A lysine at the rim of a largely hydrophobic patch marks this binding site on the Trm112p-like protein from Sar, the target of a 63-residue helical minibinder.

Target sequence: MRLLTHNLLMCNRKQCTGGFPLRIVLDTDIDKDAQSVEESEFRPEFIQHLLPKLDWEALYKTAQELNLSPGVPPSYSEEDKKDENFLRAVHDVVMDVHILEGKLVCPNCNREYPVSKGIPNMLLTNDEV

Starting binder sequence: NEYYFFVGQLPPERLPLALDVYADLDRPELKRAAEEALEKDGGRYSEEKRQIIRDLIEKIDRQ

All structures and binding effects described here are predicted by computation, and none is measured. In the starting complex, the binder's first helix lies against target Thr5 and the loop from Ile119 to Leu123. Its second helix covers target Leu4, Leu8, Phe46 and Leu50 and reaches the rim lysine, Lys53. All mutations are in the binder. Each variant is built from and compared with the current lead, initially the starting design.

Asp20→Glu, in the second helix, leaves predicted binding essentially unchanged. Aspartate forms a salt bridge with target Lys53, and the longer glutamate keeps it while also resting against the lysine. Either acid apparently reaches this flexible partner, and Asp20 is retained.

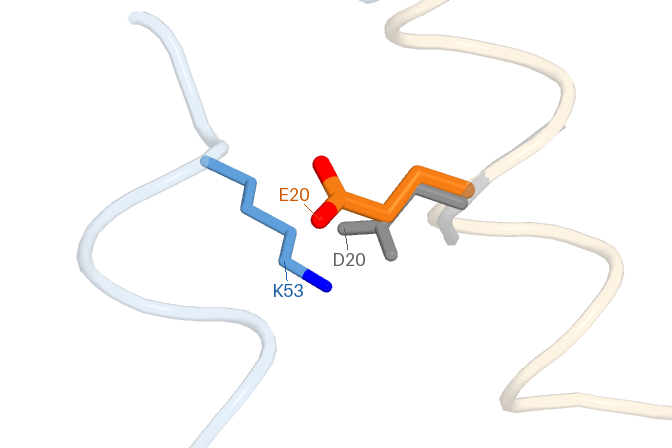
Asp20→Glu beside target Lys53, with the old side chain in gray, the new one in orange and the target in blue. Here and below, any dashes link polar atoms that lie close in one sampled model; the text counts only contacts that most of the models share.

Val21→Asn is computed to be strongly unfavorable. Valine projects from the second helix toward target Leu4, Leu50 and Lys53. The asparagine variant cannot be placed reliably on the target, so its contacts are unknown, but a polar amide is probably costly to bury among leucines. Val21 stays.

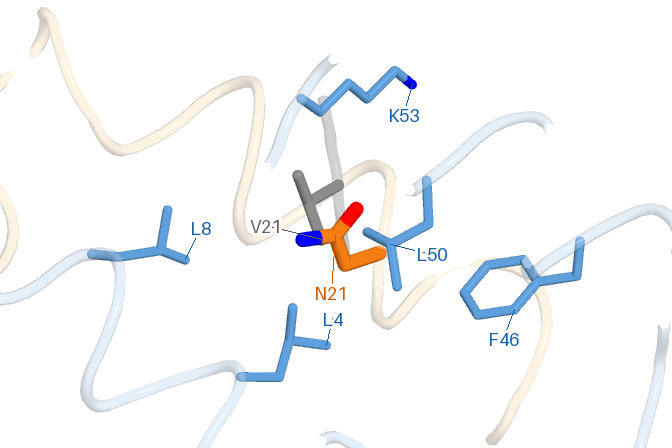
Val21→Asn among target Leu4, Leu8, Phe46, Leu50 and Lys53.

Glu2→Asp, near the start of the first helix, is expected to make little difference. The shorter acid preserves the salt bridge with target Arg2, which may explain the tolerance, although binder Phe6 loses contact with target Pro120. The mutation is not carried forward.

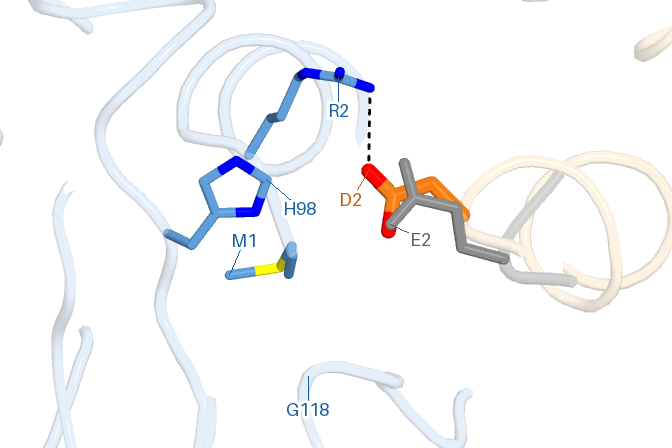
Glu2→Asp near target Met1, Arg2, His98 and Gly118.

With Asp24→Tyr in the second helix, predicted binding is reduced. Aspartate touches target Phe46, pairs with target Lys53 and hydrogen-bonds through its backbone to target Arg43. Tyrosine gives up both polar interactions and lies against target Glu45, Phe46 and His49. Binder Gln9 and Val21 also gain contacts, but the added packing seems not to repay the cost of accommodating the ring. Asp24 is kept.

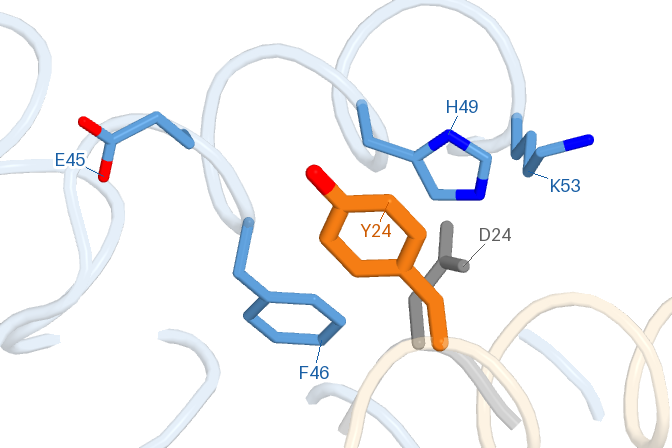
Asp24→Tyr with target Glu45, Phe46, His49 and Lys53.

Phe6→Leu, in the first helix, is expected to help greatly. Phenylalanine sits against target Thr5 and Pro120, whereas leucine only grazes Thr5. The neighboring binder Phe5, previously confined to target Ile119, now also reaches target Leu9, Pro120 and Met122, while binder Gln9 loses packing against target Asn121 and Met122. A smaller residue at position 6 plausibly lets the adjacent ring settle into the hydrophobic loop surface. This variant becomes the current lead.

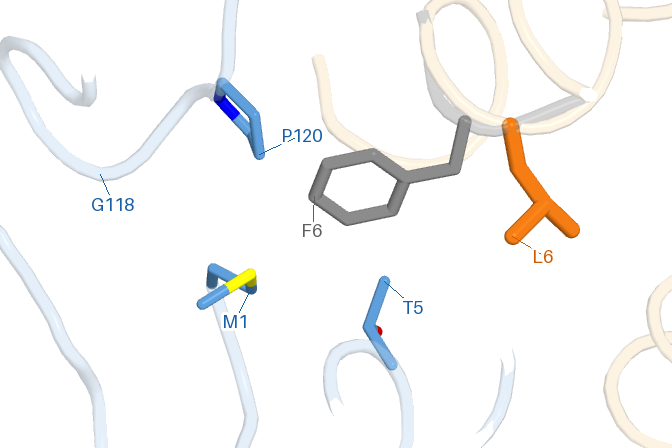
Phe6→Leu near target Met1, Thr5, Gly118 and Pro120.

Glu2→Ala, Leu25→Phe and Glu58→Arg together are computed to be unfavorable. Alanine removes the salt bridge to target Arg2. Phe25, in the second helix, keeps leucine's contacts with target Arg43, Phe46 and Met95 and adds one with Arg2. Position 58, in the fourth helix, has no persistent target contact with either side chain. The lost charge pair may contribute, but no mutation is isolated, and none is adopted.

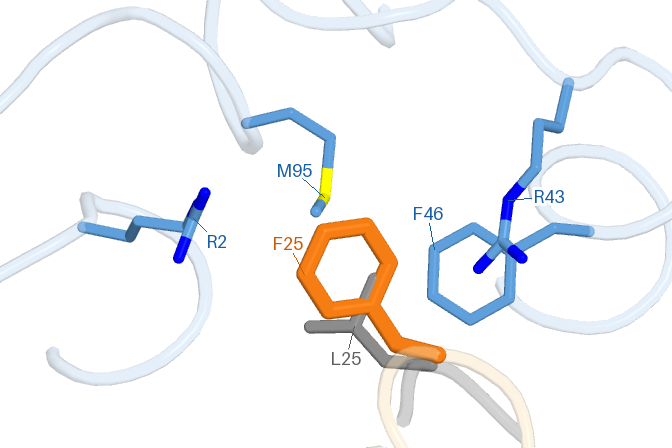
Leu25→Phe with target Arg2, Arg43, Phe46 and Met95.

Predicted binding is about the same after Asp24→Gly. Glycine keeps the backbone hydrogen bond to target Arg43 while losing the contact with target Phe46 and the salt bridge to Lys53. The aspartate side chain thus appears dispensable, suggesting that tyrosine's penalty comes from its bulk more than from lost charge. The current lead stands.

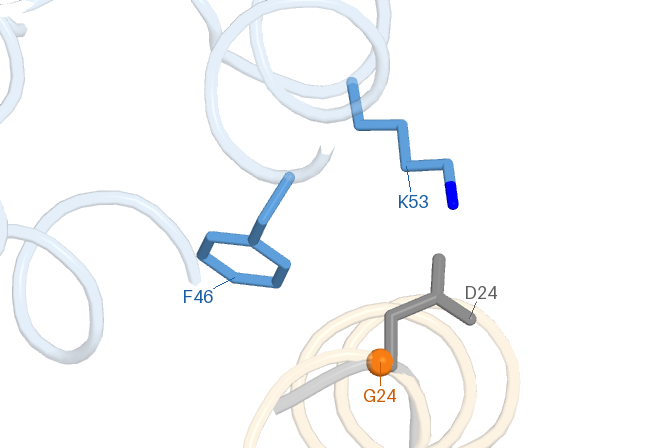
Asp24→Gly beside target Phe46 and Lys53.

Ala18→Val, in the second helix, is expected to hurt. Both residues touch target Leu8, but with valine, binder Leu10 separates from target Leu9, binder Leu17 separates from target Leu8, and binder Arg14 loses its hydrogen bond to the backbone of target Asn7. The branched side chain probably wedges apart a close fit, and Ala18 is retained.

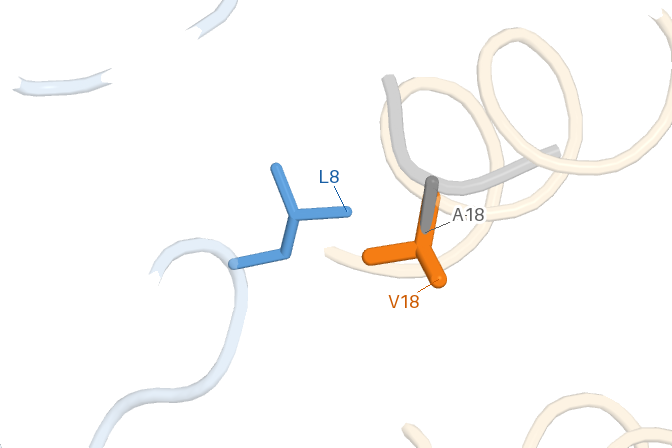
Ala18→Val against target Leu8.

Combining Glu2→Leu, Pro11→Met and Val21→Pro sharply reduces predicted binding. In the current lead, Glu2 pairs with target Arg2, the loop residue Pro11 brushes target Asn12, and Val21 nestles among target Leu4, Leu8, Leu50 and Lys53. The variant yields no dependable model of the complex. Proline could disrupt the second helix, although the individual effects cannot be separated. All three are discarded.

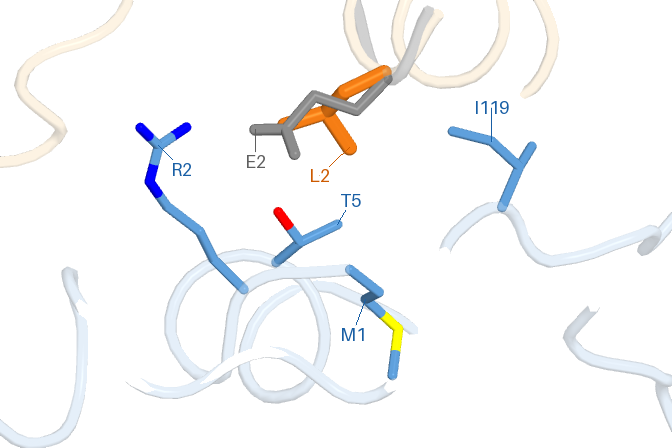
Glu2→Leu, with the variant overlaid on the earlier design's pose, near target Met1, Arg2, Thr5 and Ile119.

Arg14→Leu, early in the second helix, is computed to be roughly neutral. Arginine hydrogen-bonds to the backbone of target Asn7 and Leu8 and lies against Leu8 and Met10. Leucine keeps only the Met10 contact, while binder Pro11 settles against target Asn12. The lost hydrogen bonds may only just repay the cost of stripping water from arginine. The current lead is unchanged.

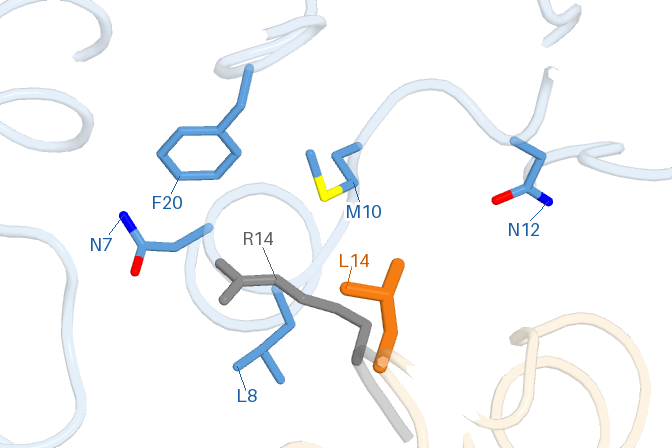
Arg14→Leu near target Asn7, Leu8, Met10, Asn12 and Phe20.

Phe5→Asn is expected to hurt severely. The ring spans target Leu9, Ile119, Pro120 and Met122, whereas asparagine reaches only Ile119. Binder Gln9 also shifts a hydrogen bond from the backbone of target Leu123 to that of Pro120. A small polar group seems unable to cover this nonpolar surface, and Phe5 stays.

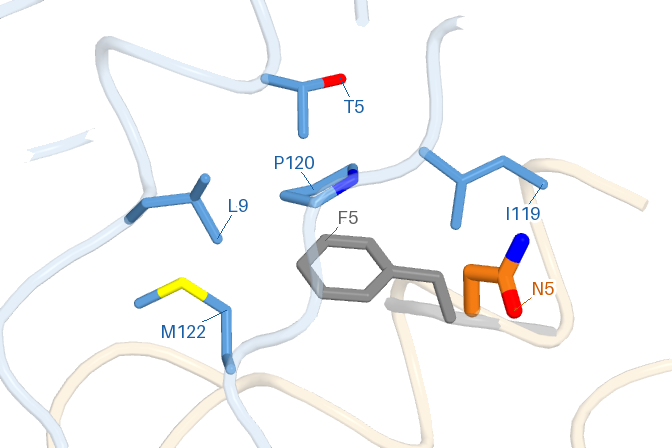
Phe5→Asn among target Thr5, Leu9, Ile119, Pro120 and Met122.

A variant carrying Phe5→Lys, Leu6→Val and Leu25→Ile is computed to be highly unfavorable. Lysine touches target Ile119 and Pro120 and hydrogen-bonds to the backbone of Gly118, but loses Leu9 and Met122. Valine, like leucine, just skims target Thr5. Isoleucine keeps target Phe46 but loses Met95 and the backbone hydrogen bond to Arg43. Thinner packing on both helices may share the blame, and the variant is dropped.

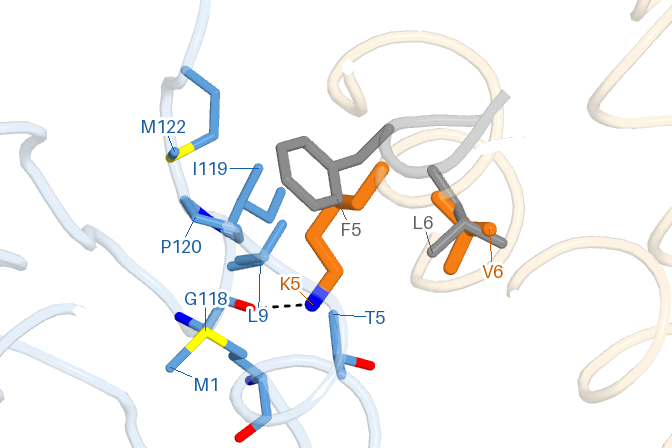
Phe5→Lys and Leu6→Val with target Thr5, Leu9, Gly118, Ile119, Pro120 and Met122.

Phe5→Tyr reduces predicted binding. Although still aromatic, the side chain keeps target Ile119 and loses Leu9, Pro120 and Met122, the last of which now meets binder Gln9. The added hydroxyl probably prevents the ring from seating in its nonpolar surroundings. Phenylalanine is retained.

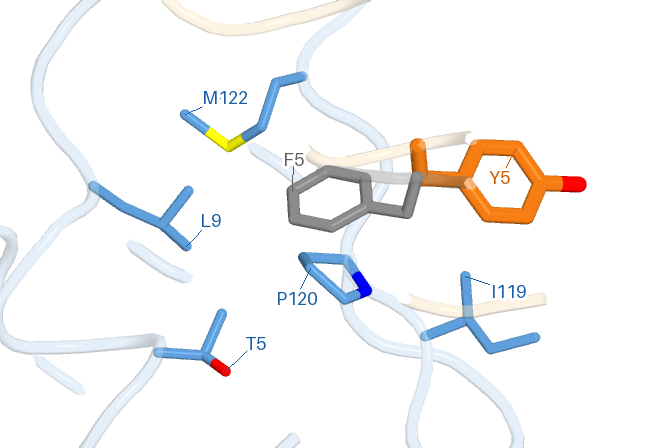
Phe5→Tyr among target Thr5, Leu9, Ile119, Pro120 and Met122.

For Leu6→Tyr, the computed effect is a large loss. Tyrosine turns leucine's light touch into full contact with target Thr5 and Pro120, and binder Phe5 withdraws from target Leu9, Pro120 and Met122. This mirrors the starting arrangement and supports the inference that a ring at position 6 obstructs its more valuable neighbor. Leu6 stays.

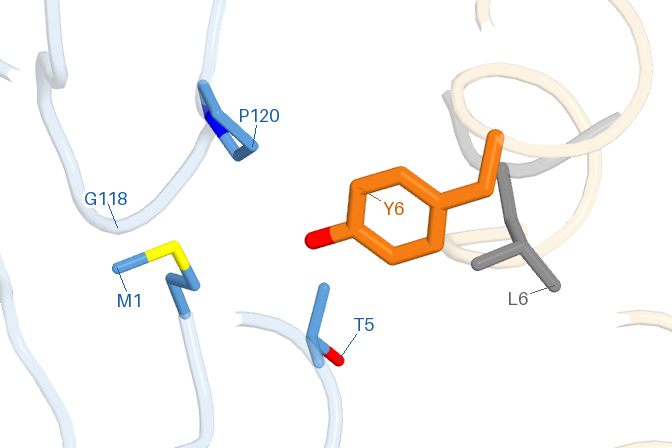
Leu6→Tyr near target Met1, Thr5, Gly118 and Pro120.

Leu25→Tyr improves predicted binding. Tyrosine preserves the contacts with target Phe46 and Met95 and the backbone hydrogen bond to Arg43, and now also rests against that arginine. A ring with a polar tip may suit this boundary between hydrophobic and charged residues. Elsewhere, binder Glu2 trades its salt bridge with target Arg2 for contact with Met1. The variant becomes the current lead.

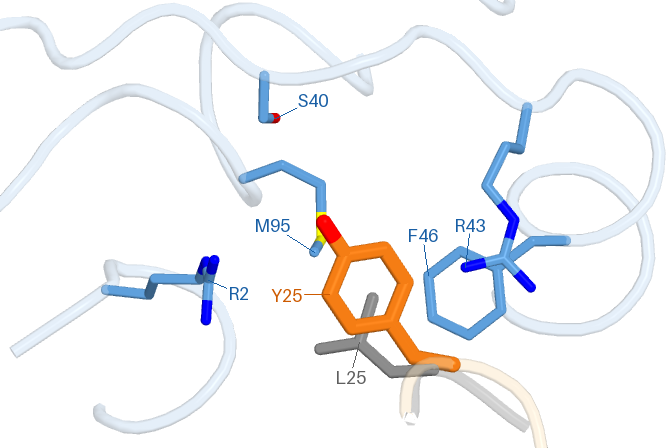
Leu25→Tyr with target Arg2, Ser40, Arg43, Phe46 and Met95.

Arg14→Leu, Asp24→Gly and Pro28→Leu are together computed to be favorable. Leu14 keeps target Met10 but gives up arginine's hydrogen bonds. Gly24 lacks aspartate's salt bridge and backbone hydrogen bond, only brushing target Arg43 and Phe46. Position 28, in the third helix, makes no lasting target contact before or after. Binder Leu17 gains contact with target Lys53 and binder Tyr25 hydrogen-bonds to the backbone of target Glu41, while binder Ala18 leaves target Leu8. The first two mutations are individually neutral in the preceding lead, and the contacts do not establish the source of the gain. All three are carried forward.

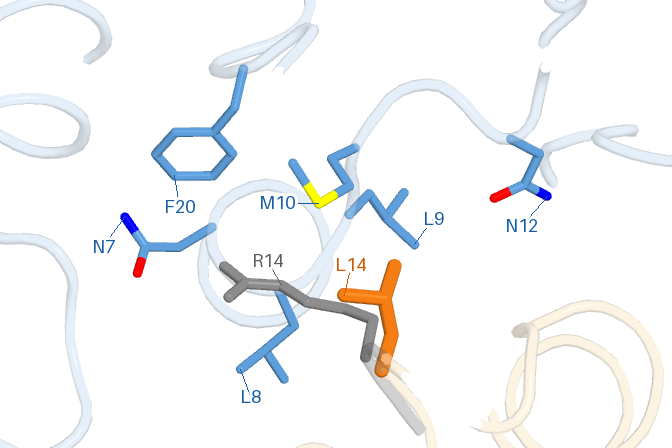
Arg14→Leu near target Asn7, Leu8, Leu9, Met10, Asn12 and Phe20.

Tyr22→Phe, in the second helix, is expected to hurt. The ring still meets target Leu4 and Leu8, but the hydrogen bond to target Thr5 and the contact with Arg2 disappear, as does the backbone hydrogen bond from binder Gln9 to target Asn12. The hydroxyl appears to anchor the ring to a polar partner, and Tyr22 is kept.

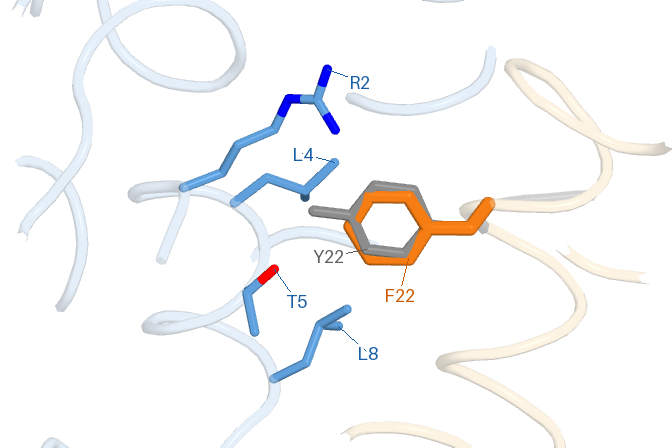
Tyr22→Phe beside target Arg2, Leu4, Thr5 and Leu8.

The best design overall carries Phe6→Leu, Arg14→Leu, Asp24→Gly, Leu25→Tyr and Pro28→Leu. Its predicted binding is greatly improved over the start, and its interface is modelled with confidence.

Final binder sequence: NEYYFLVGQLPPELLPLALDVYAGYDRLELKRAAEEALEKDGGRYSEEKRQIIRDLIEKIDRQ

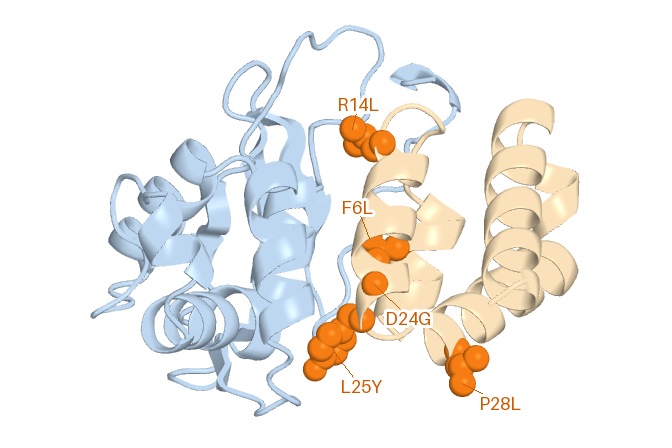
The final complex, with the target in pale blue, the binder in pale orange and side chains that differ from the start as orange spheres.

The predictions favor a closely fitted hydrophobic face with selected polar anchors. On the binder's first helix, they favor phenylalanine at position 5, covering target Leu9, Ile119, Pro120 and Met122, beside a leucine at position 6 that leaves it room. Binder Gln9 bonds to the target backbone nearby, although its importance is untested. On the second helix, they favor a small alanine at 18, a nonpolar valine at 21 among the target's leucines, tyrosine at 22 to bond with target Thr5, and tyrosine at 25 against target Arg43, Phe46 and Met95.

The binder's periphery is more permissive, accepting either acid at positions 2 and 20, leucine at 14 and glycine at 24. The predictions disfavor polar groups at 5 or 21, aromatic rings at 6, added bulk at 18, tyrosine at 24 and removal of the hydroxyl at 22.